The target is an SCP domain-containing protein from Rotaria.

Target sequence: MYYFVTMLALCLLCYSSTTYGRRLKDSYHMLISSREASASQSSSFYGMNAKEKEIFALINNYRQQYGLPTLQASANLAYVAHTHAVDVVQNSPAVNGGNAHSWSNKGNWKPVIYTPDHRQAQLMWSKPSEISNYKYYGFEIAYGFGDYRDRDRTVDPVQSVNAWKNSPAHKDVIIQRGAFQNMPMKAMGVGIYKGFACVWFGQYLDTFPRPE

Starting minibinder: MTIEEKKQQQLMGLAMLYKEYKSKGGDKSAREYIKEFLEEQEENDDEDQDDLKIPGYSIDETIDELEKILNQ

All structures and binding effects here are computed rather than measured, and may be mistaken.

## Valine at 9

After p.Gln9Val, how well does this binder bind? Probably far less well. In the binder's first helix, Gln9 rests against target Tyr136 and Tyr137 and hydrogen-bonds to the latter's backbone. Valine's short, branched side chain cannot make that bond, which may explain why this candidate finds no reliable placement.

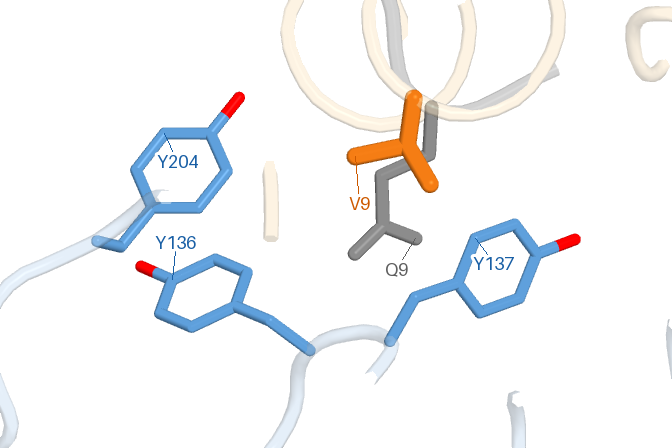
Here p.Gln9Val is overlaid on the template's pose, with the old side chain gray, the new orange, and target Tyr136, Tyr137 and Tyr204 blue. Each close-up shows one of several predicted models, with close polar atoms joined by dashes; a bond that most other predictions lack is treated as absent in the text.

## Phenylalanine at 9

Does p.Gln9Phe gain or lose affinity against the template? It is predicted to lose heavily. A ring might seem suited to the target's tyrosines, but it also gives up glutamine's hydrogen bond, and no convincing complex emerges.

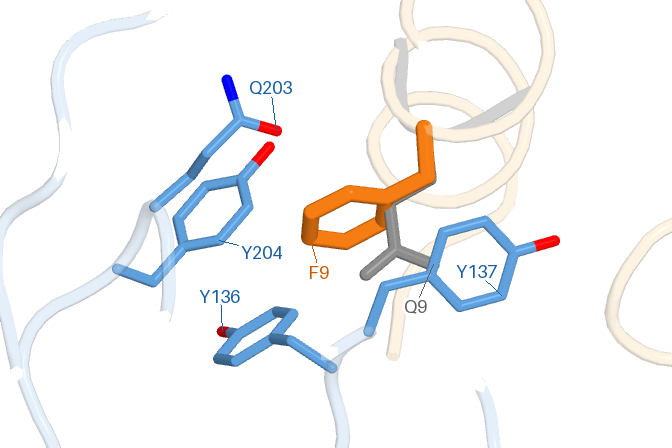
The p.Gln9Phe candidate is overlaid on the template's pose beside target Tyr136, Tyr137, Gln203 and Tyr204.

## Glutamate at 16

Would you call p.Met16Glu a gain or a loss? A large predicted loss. The binder's Met16, also in the first helix, nestles among target Trp125, Phe139, Ala179, Phe180 and Met183. Burying a charge in that hydrophobic patch is probably costly, and the candidate cannot be docked with confidence.

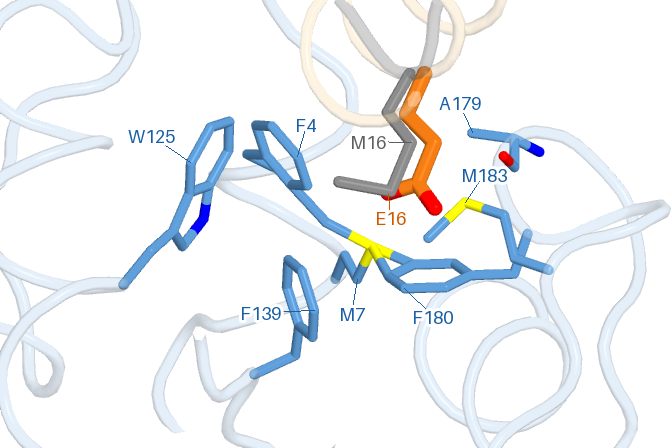
The p.Met16Glu candidate is overlaid on the template's pose among target Trp125, Phe139, Phe180 and Met183.

## Phenylalanine at 52

How does binding fare after p.Leu52Phe? It is expected to stay about the same. This binder loop residue keeps target Gln122 and trades Trp125 for Leu123. As the pose shifts, binder Gln41 gains a hydrogen bond to target Arg119's backbone, while binder Gln10 loses one to target Tyr137. The exchanges may cancel, and the template stands.

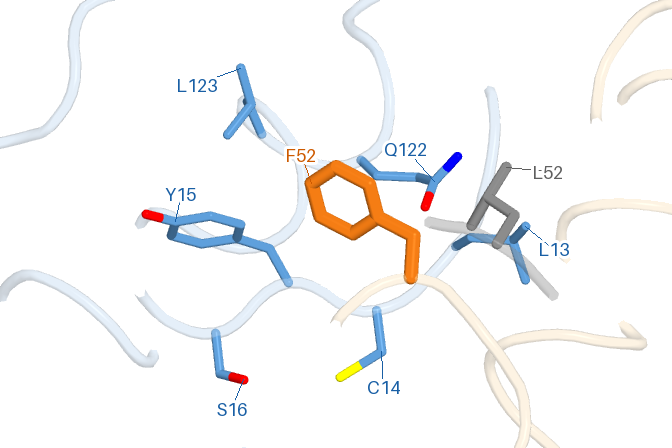
The p.Leu52Phe site appears near target Gln122 and Leu123, with the old binder laid onto the new pose.

## Leucine at 9

Does affinity rise or fall with p.Gln9Leu? It is predicted to fall sharply, with no trustworthy pose. Leucine is close to glutamine in size, so the likelier problem is the missing amide, which bonds to target Tyr137.

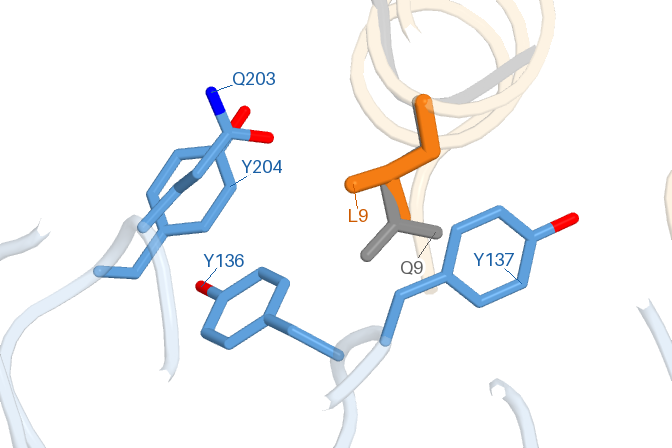
The p.Gln9Leu candidate is overlaid on the template's pose near target Tyr136, Tyr137, Gln203 and Tyr204.

## Arginine at 19

Is p.Lys19Arg a gain or a loss, in your view? A large predicted gain. Lys19, in the binder's first helix, only leans on target Ala179. Arginine keeps that contact and reaches target Gln181, hydrogen-bonding to its backbone. Its longer reach and extra donors plausibly outweigh the loss of binder Gln10's bond to target Tyr137. This candidate becomes the template.

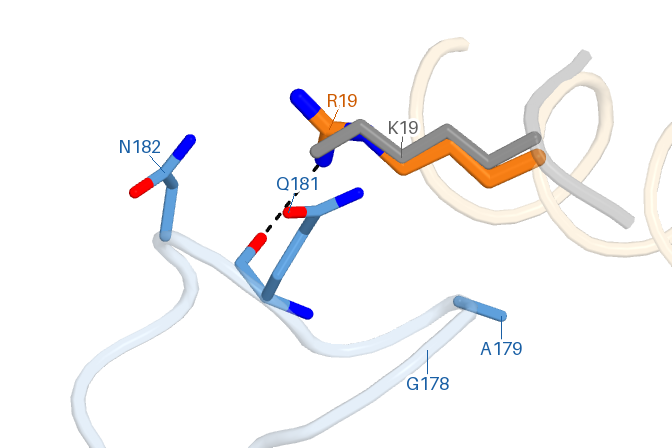
The p.Lys19Arg mutation is shown with target Gly178, Ala179, Gln181 and Asn182.

## Glutamine at 16

How well does the binder hold on after p.Met16Gln? Far less well, by prediction. Glutamine still meets target Ala179, Phe180 and Met183 but loses Trp125. The pose moves, and binder Glu20 leaves target His118. Even an uncharged polar group seems ill suited to this patch.

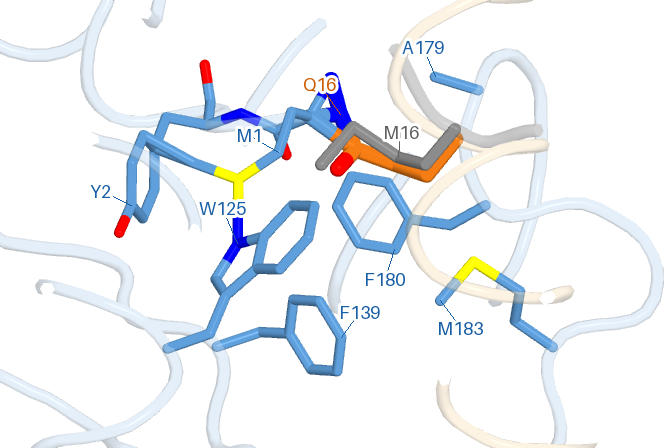
Target Trp125, Phe139, Ala179, Phe180 and Met183 are drawn around p.Met16Gln.

## Phenylalanine at 9, revisited

With Arg19 in the binder, does p.Gln9Phe gain or lose affinity? The computed loss is again large. The template's Gln9 touches target Tyr136, Tyr137 and Tyr204 and retains its bond to the backbone, whereas phenylalanine yields no dependable pose. Arginine apparently cannot compensate.

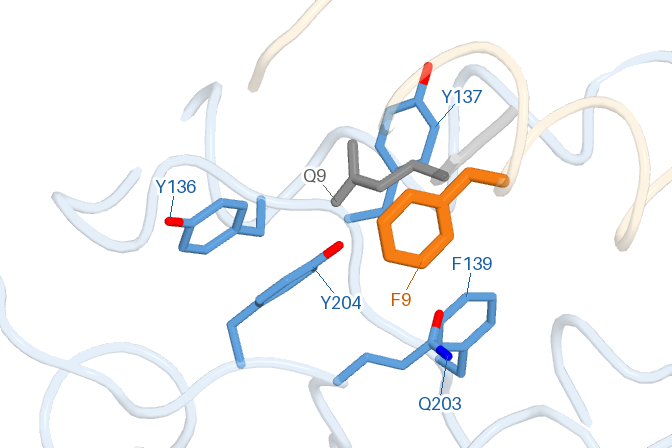
The p.Gln9Phe mutation is shown with target Tyr136, Tyr137, Phe139 and Tyr204.

## Tryptophan at 52

Would you expect p.Leu52Trp to help or hurt? It is predicted to hurt binding. Tryptophan keeps target Gln122 and Trp125, swaps Tyr137 for Ala121, and hydrogen-bonds to Gln122. Binder Gln10 also gains bonds to target Gln122 and Tyr137. These contacts do not explain the decline, and leucine stays.

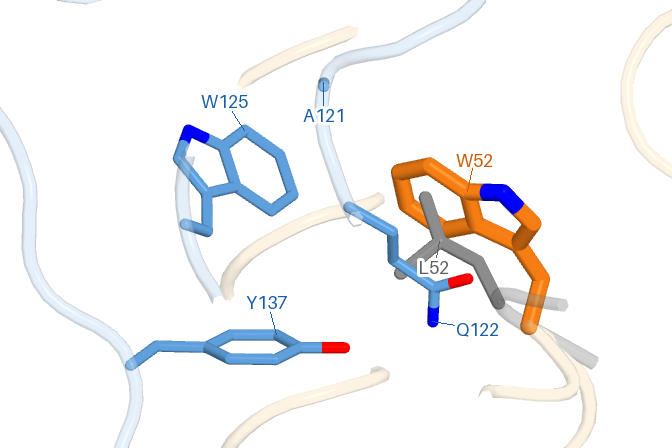
Target Ala121, Gln122, Trp125 and Tyr137 are drawn around p.Leu52Trp.

## Histidine at 48

After p.Asp48His, how strong is binding? Modelled binding is about as before. The binder's loop aspartate only grazes target Lys110 and Leu123, and histidine just brushes the latter, so little seems to be at stake. Binder Gln10 regains its bond to target Tyr137, but the template is unchanged.

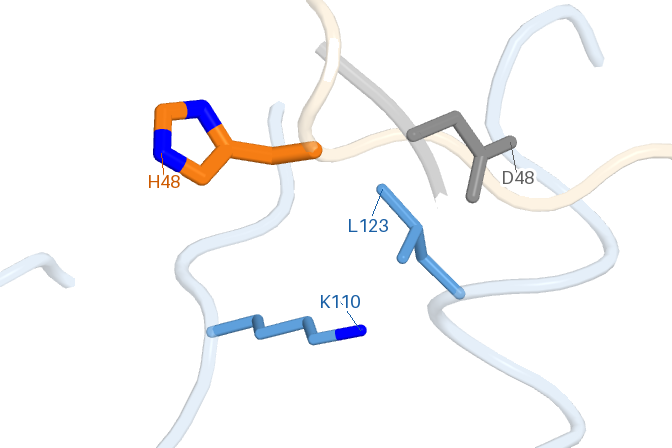
The p.Asp48His mutation appears beside target Lys110 and Leu123.

## Glutamate at 24

Does p.Lys24Glu gain or lose affinity? It gains predicted affinity and is carried forward. Lys24, in the binder's first helix, has no steady partner, while glutamate meets target Leu10 in a shifted pose. Hydrogen bonds form from binder Gln8's backbone to target Gln203 and from binder Gln10 to target Tyr137. Meanwhile binder Gln9 leaves target Tyr136, and binder Met16 leaves target Trp125 and Ala179. The benefit may come from this overall resettling, since the new charge makes no salt bridge to the target.

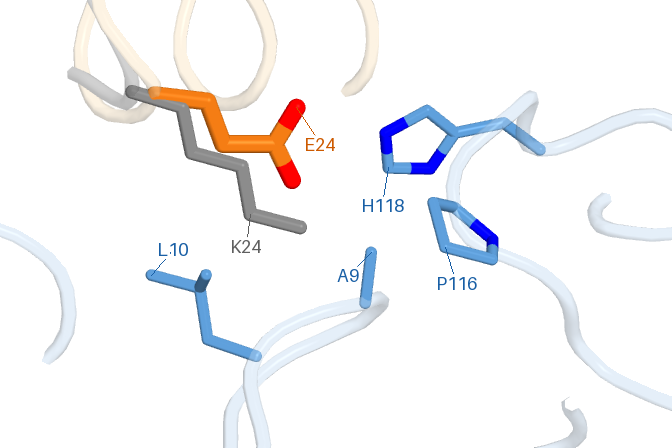
The p.Lys24Glu site appears near target Leu10, Pro116 and His118, with the old binder laid onto the new pose.

## Tyrosine at 11

Is p.Leu11Tyr a gain or a loss? A predicted loss. Either side chain at this first-helix position scarcely reaches target Met183. Elsewhere, binder Gln9 and Gln49 add contacts, but binder Glu20 parts from target His118, and binder Phe37 loses its packing and backbone bond with target Arg119. The cost may therefore be indirect.

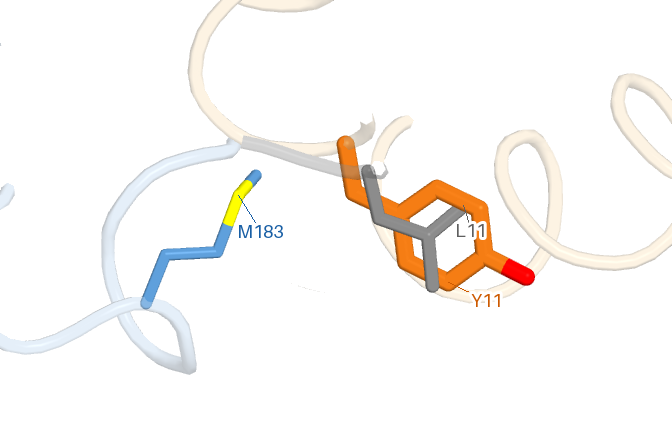
The p.Leu11Tyr mutation is shown with target Met183.

## Methionine at 9

How well does the binder bind with p.Gln9Met? Much less well, the prediction says. Methionine lies against target Tyr136, Tyr137 and Tyr204, yet the bond to Tyr137's backbone is gone. The pose shifts, and binder Gln8 and Gln10 lose their hydrogen bonds too. Extra packing seems a poor substitute for the amide.

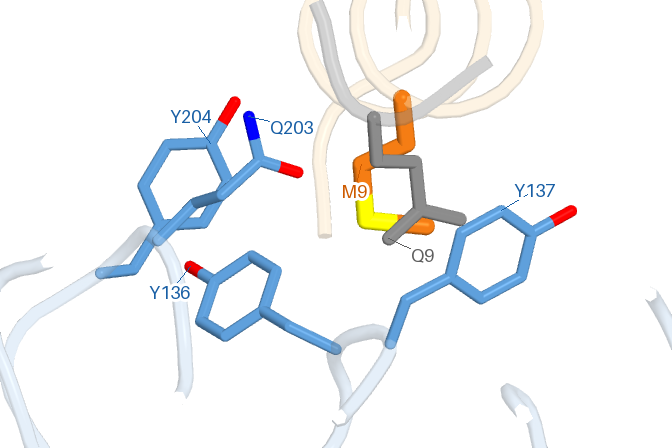
Target Tyr136, Tyr137, Gln203 and Tyr204 are drawn around p.Gln9Met.

## Asparagine at 19

Does p.Arg19Asn raise or lower affinity? Neither; predicted affinity is roughly conserved. In the current template, Arg19 forms a salt bridge with target Asp172 and touches target Phe180. Asparagine keeps the latter contact and bonds to target Ala169's backbone, while binder Ala15 also reaches target Phe180. A positive charge thus appears dispensable, though the template stays as it is.

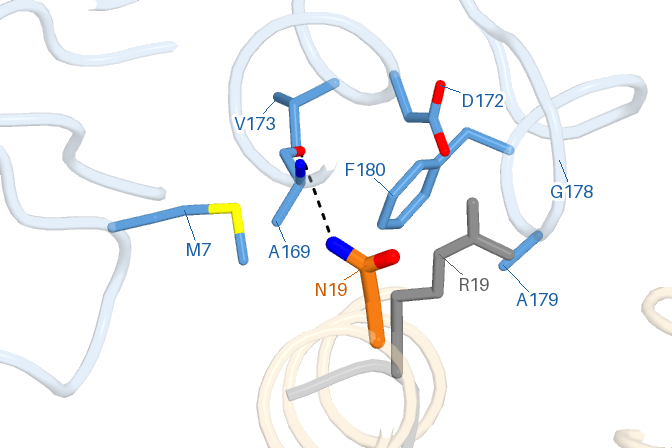
The p.Arg19Asn mutation appears with target Ala169, Asp172, Val173 and Phe180.

## Histidine at 19

Would you judge p.Arg19His a gain or a loss? A predicted gain, making this the template. Histidine gives up the salt bridge but stays against target Asp172 and Phe180, and hydrogen-bonds to target Ala169's backbone. Asparagine makes that bond without improving, so the fit of the ring may be the difference.

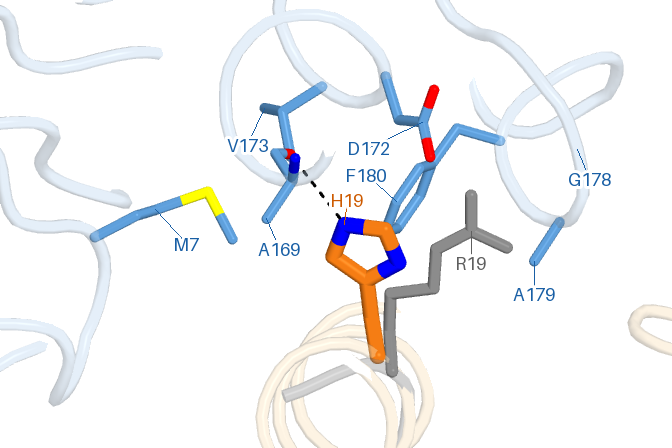
The p.Arg19His mutation appears with target Ala169, Asp172, Val173 and Phe180.

## What the predictions favor

The best candidate carries p.Lys24Glu and, by way of arginine, p.Lys19His. It is predicted to bind far better than the start, with a confidently modelled interface.

Its sequence: MTIEEKKQQQLMGLAMLYHEYKSEGGDKSAREYIKEFLEEQEENDDEDQDDLKIPGYSIDETIDELEKILNQ

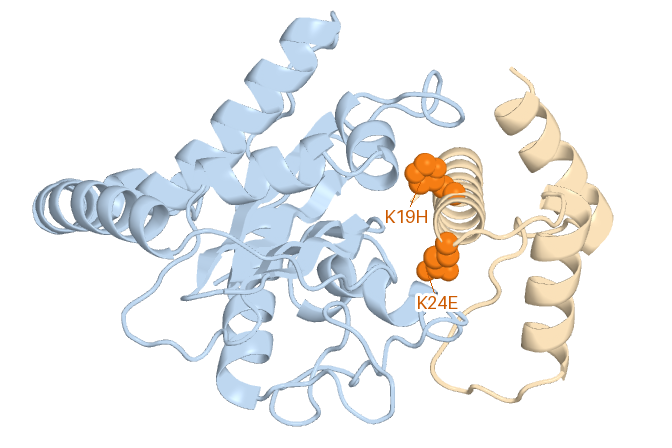
The whole complex shows the target in pale blue and the binder in pale orange, with binder His19 and Glu24 as orange spheres.

What, then, does this target want? The predictions favor an interface carried by the binder's first helix. Position 9 needs glutamine's bond to target Tyr137's backbone, with binder Glu5 and Gln10 bonding to target Tyr136 and Tyr137 nearby. Binder Met12 and Met16 supply hydrophobic packing around target Phe139 and Phe180, although only Met16 is tested. Position 19 does best with histidine, which combines ring packing with a hydrogen bond. Glutamate is preferred to lysine at 24, perhaps through its effect on the pose.

The predictions argue against hydrophobic replacements at binder position 9, polar or charged ones at 16, tyrosine at 11 and tryptophan at 52. Histidine at 48 and phenylalanine at 52 are tolerated, but bring no expected gain.